# Reshaping a nanobody against Arabidopsis ORC2

The target was ORC2 from Arabidopsis thaliana, subunit 2 of the complex that recognizes origins of DNA replication.

Target sequence: MEDIENIEEDEYGFSRNYFLAKELGGASKRSAHKLSDIHIVDEQELRETASTIEMKHSKEISELMSDYKTMYSKWVFELRCGFGLLMYGFGSKKALVEDFASASLTDYSVVVINGYLPSVNLKQVLLALAELLSELLKCKRKSSGSLSKGQETFPSRSMDDILSFLHGPQSGDKDCFICVVVHNIDGPALRDPESQQTLARLSSCSHIRLVASIDHVNAPLLWDKKMVHKQFNWLWHHVPTFAPYNVEGVFFPLVLAQGSTAQTAKTAAIVLQSLTPNGQNVFKILAEYQLSHPDEDGMPTDDLYSASRERFFVSSQVTLNSHLTEFKDHELVKTKRNSDGQECLNIPLTSDAIRQLLLDLNQ

Starting nanobody: QVQLQESGGGLVQPGGSLRLSCAASGFTFSYYAMYWVRQAPEKGLEWVSTISTGGGTTYYKDSVKGRFTVSRDNAKNTLYLQMNSLKPEDAAQYYCARGEPGFYILTKAPSYMDVRGQGTQVTVSS

Here is the predicted structure of the unmutated complex.
Amino acid sequence: MEDIENIEEDEYGFSRNYFLAKELGGASKRSAHKLSDIHIVDEQELRETASTIEMKHSKEISELMSDYKTMYSKWVFELRCGFGLLMYGFGSKKALVEDFASASLTDYSVVVINGYLPSVNLKQVLLALAELLSELLKCKRKSSGSLSKGQETFPSRSMDDILSFLHGPQSGDKDCFICVVVHNIDGPALRDPESQQTLARLSSCSHIRLVASIDHVNAPLLWDKKMVHKQFNWLWHHVPTFAPYNVEGVFFPLVLAQGSTAQTAKTAAIVLQSLTPNGQNVFKILAEYQLSHPDEDGMPTDDLYSASRERFFVSSQVTLNSHLTEFKDHELVKTKRNSDGQECLNIPLTSDAIRQLLLDLNQ
Amino acid sequence: QVQLQESGGGLVQPGGSLRLSCAASGFTFSYYAMYWVRQAPEKGLEWVSTISTGGGTTYYKDSVKGRFTVSRDNAKNTLYLQMNSLKPEDAAQYYCARGEPGFYILTKAPSYMDVRGQGTQVTVSS
Repeated sequence: MEDIENIEEDEYGFSRNYFLAKELGGASKRSAHKLSDIHIVDEQELRETASTIEMKHSKEISELMSDYKTMYSKWVFELRCGFGLLMYGFGSKKALVEDFASASLTDYSVVVINGYLPSVNLKQVLLALAELLSELLKCKRKSSGSLSKGQETFPSRSMDDILSFLHGPQSGDKDCFICVVVHNIDGPALRDPESQQTLARLSSCSHIRLVASIDHVNAPLLWDKKMVHKQFNWLWHHVPTFAPYNVEGVFFPLVLAQGSTAQTAKTAAIVLQSLTPNGQNVFKILAEYQLSHPDEDGMPTDDLYSASRERFFVSSQVTLNSHLTEFKDHELVKTKRNSDGQECLNIPLTSDAIRQLLLDLNQ
Repeated sequence: QVQLQESGGGLVQPGGSLRLSCAASGFTFSYYAMYWVRQAPEKGLEWVSTISTGGGTTYYKDSVKGRFTVSRDNAKNTLYLQMNSLKPEDAAQYYCARGEPGFYILTKAPSYMDVRGQGTQVTVSS
């Protein structure tokens, strides 16, 4: 617990966290304006300004990147000491953090979380970390005579159970850790309190180290004093890159874009594009049912099976359950029981968002 | 609809080279880490290489390290595998695969790989 106190308690800290939006043509006056009033054309202007900055100052930016590379050995040392690294500054830090990982973390297992996406399956992240930790500890204990068949799977366990395993008995070797890179820990997939508590608990594991980036000036408000001082243990690194947000900017606008309905539908459509055509068609049946039955709490699971089987999108209940598990893992669908005790499925979007989602899927 | 279409396979002599391509469509290619996997006759799928979403980080199975190079062109939605110094044990059906959109692992084969194409055959004969 070393140098984080001043950032949380001192409004001075936010002045460096402004990210100097003035250079990108952001509003110089922020006194009484609503944020929605500021963002009307901000994305296009921001992209144009960022392109101009890159063209105008390419030599200075290249020198800056070279200077950051000289700091990589210090960053590795800080990780070995048990600190988390928090990267802030204007411009996308994704390329910088990836270069650091590929150049300096080659001896470690690295898990990358894309926090700028609309959702991230943190349970799957924890499962992957549990498997990596088991393999790491198995190598350290190969002479111990432990005869487990190397199958310690946790798919049915809660996230709390998996986190408890990650906190369990550990090697005393300080060079024995898994690095977790979090692109935009303040991003839409991660900014809810439960996700932040999960990441904080993960960070407190002796064999886990976090490297994260932030872009929102209000990102520190995600954390209370316990999270900062006892769990994340951040060292703050100001690393402005002035790089364009080519990937993050689609989902996680730097400044203000908060379109609720269209953005929600687009983010869900991207996740659905990762599914099989039959999975997409099963989801469409549920979406169309929900639009035509706005007074119901969702579609009964048995009705979804019958409708999907009639259209030949599934051949069995097992196939349907596989699709439903994938939908739930991506938070596309929720379950609840209706007044009759039947299991029902619900898409947690407004009707307008669901209509937009169907339009996007039919393109 | 998600499609991955592999090409560029063929017959080569030991020590020869091939360049495989994987054309992606129906999804936002730049959001996914991508993998090359291969399958020899009567064997399961074997992970060959991993490339990050931006292409800046790559990993290889030990047996191909130094001989194979994975790359991607996100503007063209295309994944590549340059295979040099080919050996008879490299002969297999090669597939590209994509990972989870939310996270990926850079230092070992992931447990989830989405294989969708028919693959492309690489044959190495004396």

The site centred on a target strand, V110 to N114, and the loop after it, L117 to V120. Flanking helices offered nonpolar side chains (L127, A128, L132) and charged ones (K94, E98, E131, E135). Numbering is sequential along each chain and follows no antibody scheme.

At the start, the binder's CDR3 loop lay along that strand, with G102, Y104 and L106 making backbone hydrogen bonds to target N114, V112 and V110, respectively. All complexes here were modelled, and all outcomes were predicted from them rather than measured. Each variant was compared with its parent, the best design up to that point.

## Variant 1: G26I

G26I left predicted affinity about level, so the parent stayed. In CDR1, glycine had made no steady contact, and isoleucine only grazed target D329. The binder repositioned, gaining contacts with target P118 and E331 but losing the hydrogen bond from its T53 to target K94.

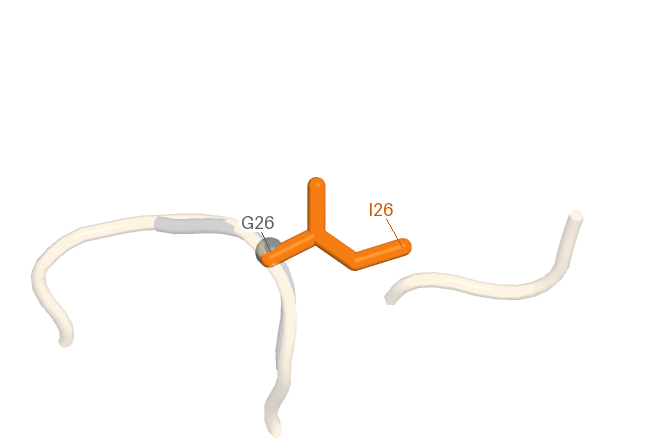
G26I, with the old binder overlaid on the new pose, the old side chain gray and the new orange; target residues, blue in close-ups, are too distant to appear here. These views use one predicted model apiece and draw its polar contacts as dashes; some don't hold up in repeat predictions, and the text doesn't count them.

## Variant 2: T50I/K61A

T50I/K61A performed much like the parent in silico and was set aside. Neither binder position, 50 in CDR2 or 61 in the framework, engaged the target steadily before or after.

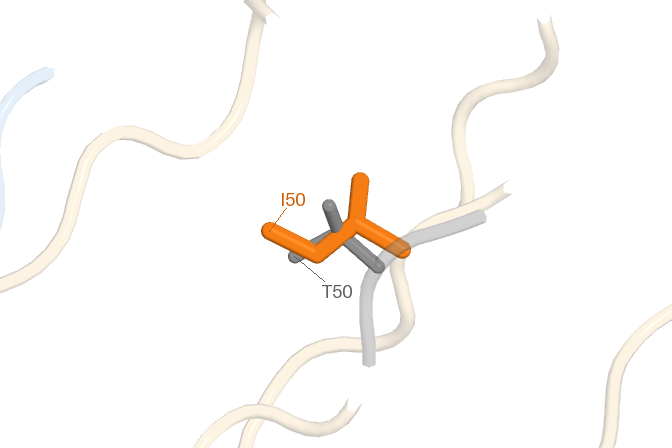
T50I, with no target residue near enough to draw.

## Variant 3: Y31L/T107I

Y31L/T107I slightly underperformed in silico and was dropped. In CDR1, leucine kept tyrosine's contact with target I270 but lost V247 and F251. In CDR3, isoleucine rested against target T106 and V110, giving up threonine's hydrogen bonds to target S109 and the V110 backbone. Removing a hydroxyl beside the strand may have been costly, though neither change was tested alone.

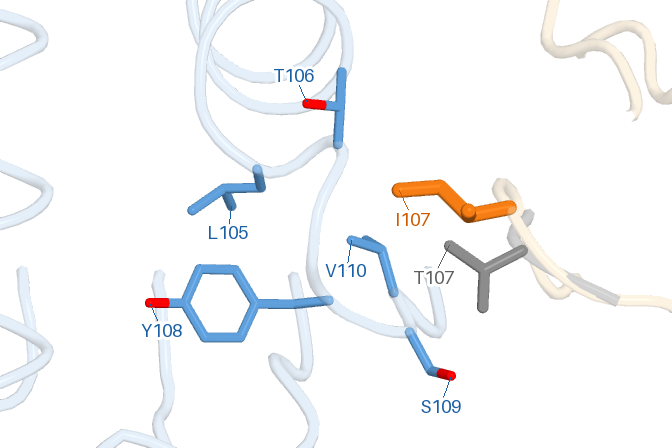
T107I beside target L105, T106, Y108, S109 and V110.

## Variant 4: S111R/Y112W

With S111R/Y112W, predicted affinity rose slightly, and this variant became the parent. Both changes lay in CDR3. Where serine had brushed target E131, arginine formed a salt bridge with it and lay against target L127 and A128. Neither aromatic residue at binder position 112 made steady contact. Arginine was the visible difference at the interface, but its share of the gain was not isolated.

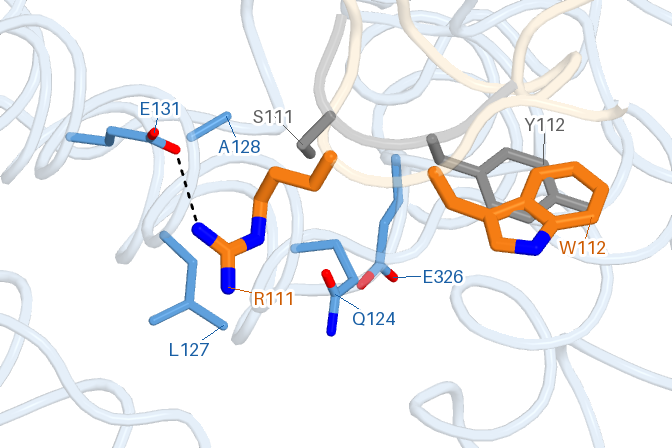
S111R/Y112W near target Q124, L127, A128 and E131.

## Variant 5: Y31N/R111S

Y31N/R111S slightly outperformed the parent in silico and was carried forward. Asparagine touched target F251, as tyrosine had. Serine replaced the salt bridge to target E131 with a hydrogen bond, and binder W112 now reached target A128. The smaller neighbour may have made room for tryptophan on the helix.

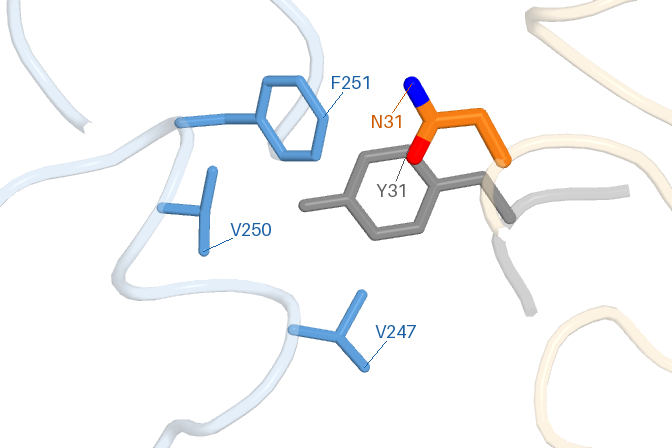
Y31N beside target V247, V250 and F251.

## Variant 6: N31L/T57V/L106M

Predicted affinity held roughly steady with N31L/T57V/L106M, and the parent was retained. Binder position 31 still met target F251. In CDR2, valine settled against target E98, which threonine had only skimmed. Methionine preserved the backbone pairing with target V110 while trading side-chain contact with target V112 for A101.

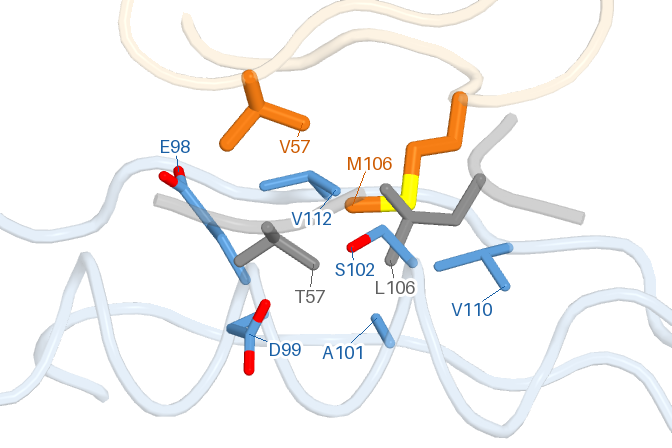
L106M and T57V among target E98, A101, S102, V110 and V112.

## Variant 7: N31L/T57V/K108R

N31L/T57V/K108R outperformed the parent in silico and replaced it. Binder L31 stayed against target F251, and V57 leaned on target E98 and S102. In CDR3, K108 had lacked a steady partner in this parent, whereas arginine formed salt bridges with target E131 and E135 and lay against L132.

Arginine's broad guanidinium group can span acids a helical turn apart. Because the other changes had also appeared in variant 6, K108R was the likeliest source of the gain, although L106M there clouded the comparison.

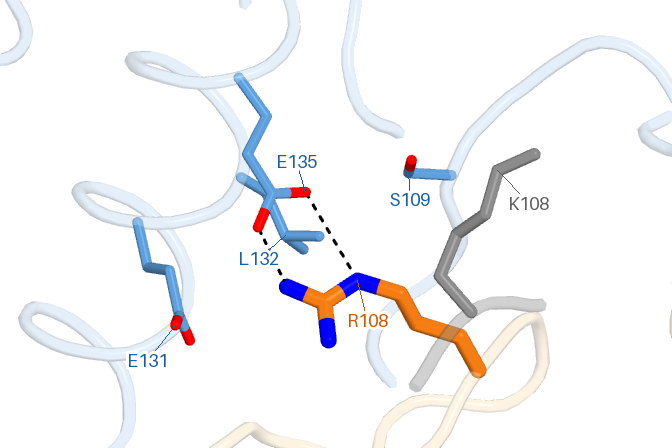
K108R with target S109, E131, L132 and E135.

## Variant 8: Y35W/R108K

Predicted affinity fell with Y35W/R108K, which was discarded. CDR1 position 35 had no steady target contact in either form. Lysine kept the salt bridge to target E135 but lost E131 and L132. This fitted a preference for arginine, though the bulkier W35 could also have disturbed the nanobody itself.

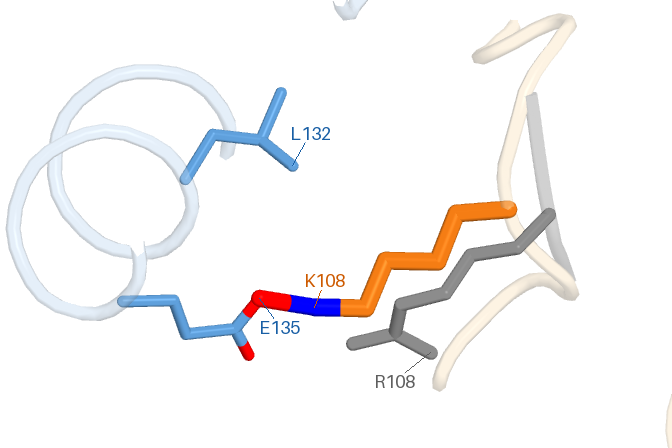
R108K near target L132 and E135, with the old binder overlaid on the new pose.

## Variant 9: P101W/W112L

P101W/W112L raised predicted affinity and became the parent. In CDR3, proline had only glanced off target N114 and L117. Tryptophan spread across target L117, I270, V271 and S274 and hydrogen-bonded to the S119 backbone, a role suited to its large ring and NH donor. That apparently outweighed the loss at binder position 112, where leucine gave up contact with target L127 and A128.

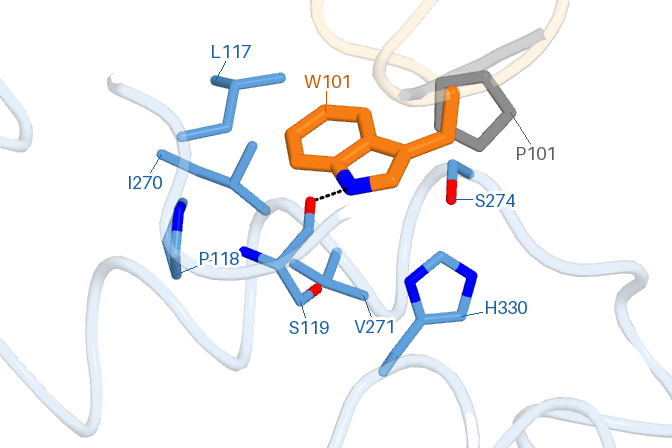
P101W among target L117, S119, I270, V271 and S274, with the old binder overlaid on the new pose.

## Variant 10: W101P

W101P underperformed in silico, so tryptophan stayed. Proline made a backbone hydrogen bond to target N114 but surrendered the ring's contacts. New bonds from the binder's N-terminus and CDR1 to the target's C-terminal tail did not compensate. This lone reversal isolated the benefit of W101.

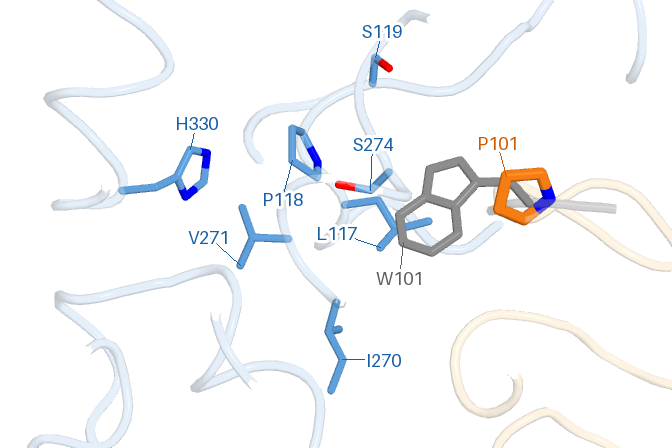
W101P beside target L117, S119, I270, V271 and S274.

## Variant 11: T53E/W101P/L106M

With T53E/W101P/L106M, predicted affinity fell, and the parent stood. In CDR2, glutamate turned a hydrogen bond with target K94 into a salt bridge and bonded to target N114 and Y116, but sat near the like-charged E98. Methionine added contact with target A101 and V112, while proline scarcely reached target S119. The binder moved, losing contacts with target F251, L132 and E135. Since W101P had hurt alone, the other changes could not be judged separately.

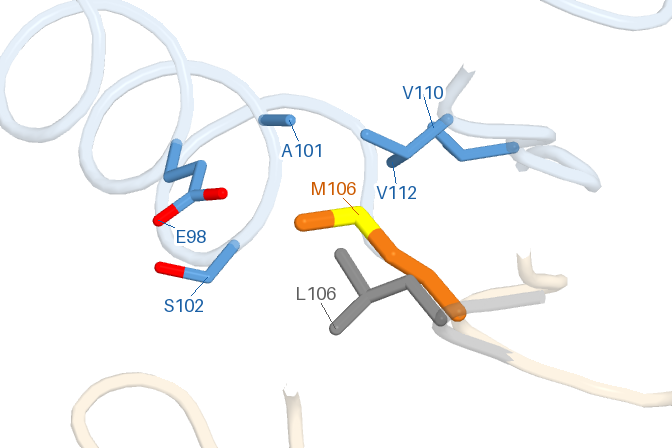
L106M with target E98, A101, S102, V110 and V112.

## Variant 12: T53Q

T53Q underperformed the parent in silico and was not kept. Glutamine lost threonine's hydrogen bond to target K94 and only brushed N114. As the binder resettled, its R108 lost the salt bridge to target E135. The longer side chain may have fitted poorly, with effects across the interface.

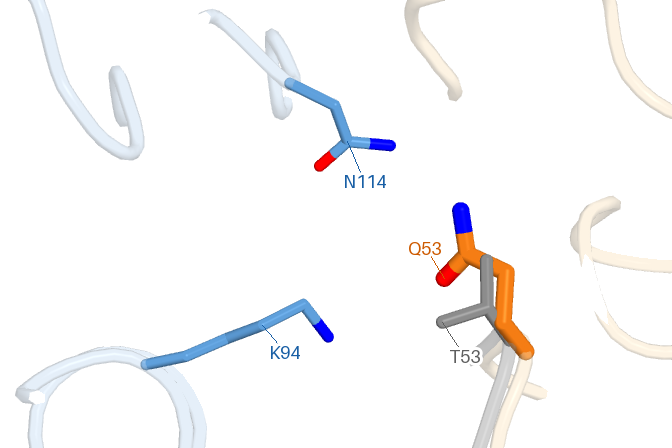
T53Q near target K94 and N114.

## Variant 13: L112W

Predicted affinity rose with L112W, making this variant the parent. Leucine had made no steady contact, whereas tryptophan covered target L127, A128 and E131, probably because its broad ring could reach the helix face. Binder I105 also gained contact with target V111 and A128. The bond from binder T53 to target K94 vanished here too, so its loss alone was unlikely to explain variant 12.

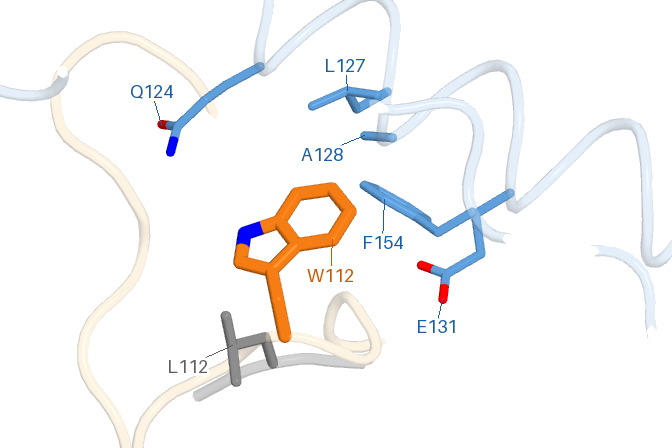
L112W beside target Q124, L127, A128, E131 and F154.

## Variant 14: Y32L/G102H/W112V

Y32L/G102H/W112V underperformed by a wide margin in silico and was dropped. CDR1 position 32 lacked steady contact before and after. Histidine kept glycine's backbone bond to target N114 and added contacts with V120, N121 and Q124, but valine lost tryptophan's hold on the helix. The binder shifted, and its W101 left target L117. Both the missing ring and crowding at binder position 102 were plausible causes.

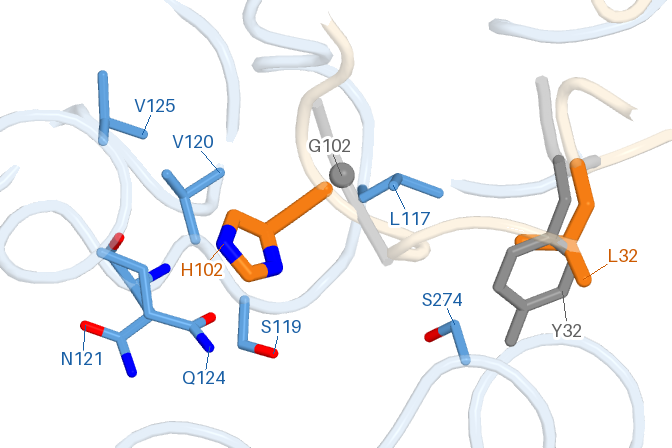
G102H and Y32L with target L117, S119, V120, N121 and Q124.

## Variant 15: W101P/R108K/A109K

Predicted affinity fell sharply with W101P/R108K/A109K, leaving the parent in place. Proline gave up tryptophan's contacts with target L117, P118, S119 and H330 for a light touch on N114 and L117. Binder K108 made neither of arginine's salt bridges, and its CDR3 neighbour at position 109 remained without a steady partner. Weakening separate anchors together probably explained the large drop.

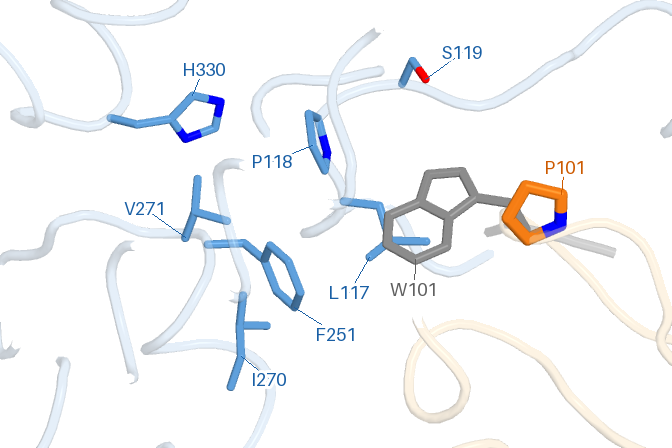
W101P among target L117, P118, S119 and H330.

## Variant 16: S30D/W101P/R108K

S30D/W101P/R108K greatly underperformed in silico and was discarded. In CDR1, aspartate formed a salt bridge with target K266, where serine had had no steady partner. However, proline again lost the ring's contacts, and lysine bridged to target E135 but not E131. The added charge pair evidently could not offset those losses.

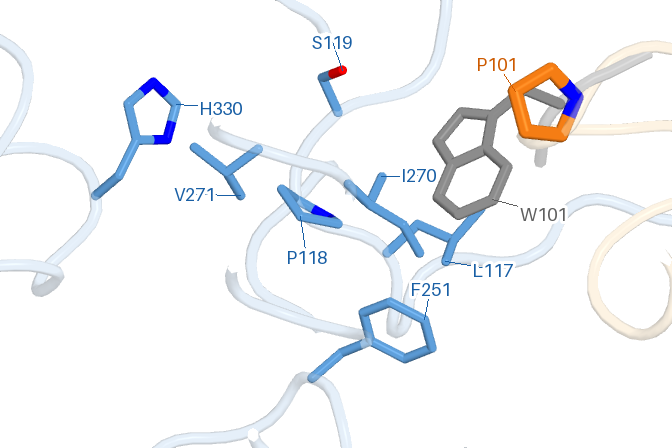
W101P near target L117, P118, S119, F251 and H330.

## The final design

Variant 13 was the best overall, differing from the start by Y31L/T57V/P101W/K108R/Y112W. It far outperformed the starting nanobody in silico, and its interface was modelled with confidence.

Final sequence: QVQLQESGGGLVQPGGSLRLSCAASGFTFSLYAMYWVRQAPEKGLEWVSTISTGGGVTYYKDSVKGRFTVSRDNAKNTLYLQMNSLKPEDAAQYYCARGEWGFYILTRAPSWMDVRGQGTQVTVSS

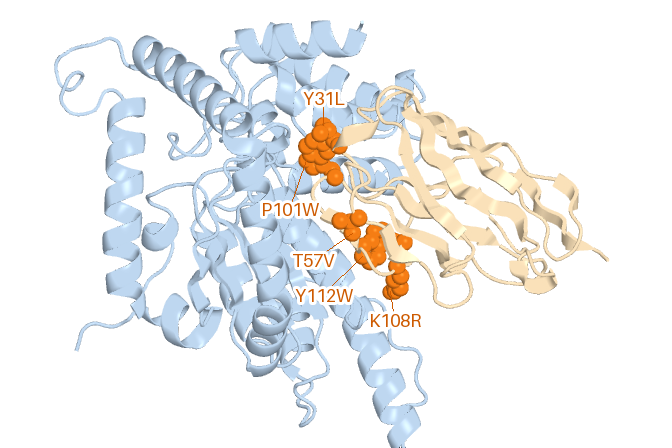
The whole final complex, with the target pale blue, the binder pale orange and side chains that differ from the start as orange spheres.

## What ORC2 wanted from a binder

The predictions favored a CDR3 paired with the target strand through the backbones of binder G102, Y104 and L106, with nonpolar F103 and I105 against the strand and adjacent helix.

Around that core, the clearest preferences were for tryptophan at binder position 101, against the target's L117 to S119 loop, and at binder position 112, against target L127 and A128. Each was supported by a single change. Arginine at binder position 108, spanning target E131 and E135, also appeared favored, though it was only tested in combinations. Binder L31 and V57 had no demonstrated benefit of their own.

The predictions argued against proline at binder position 101, leucine at 112 and glutamine in place of T53. Less certainly, they discouraged enlarging binder G102 or removing the hydroxyl of T107. Extra contacts at the rim did not rescue designs that had lost their CDR3 anchors.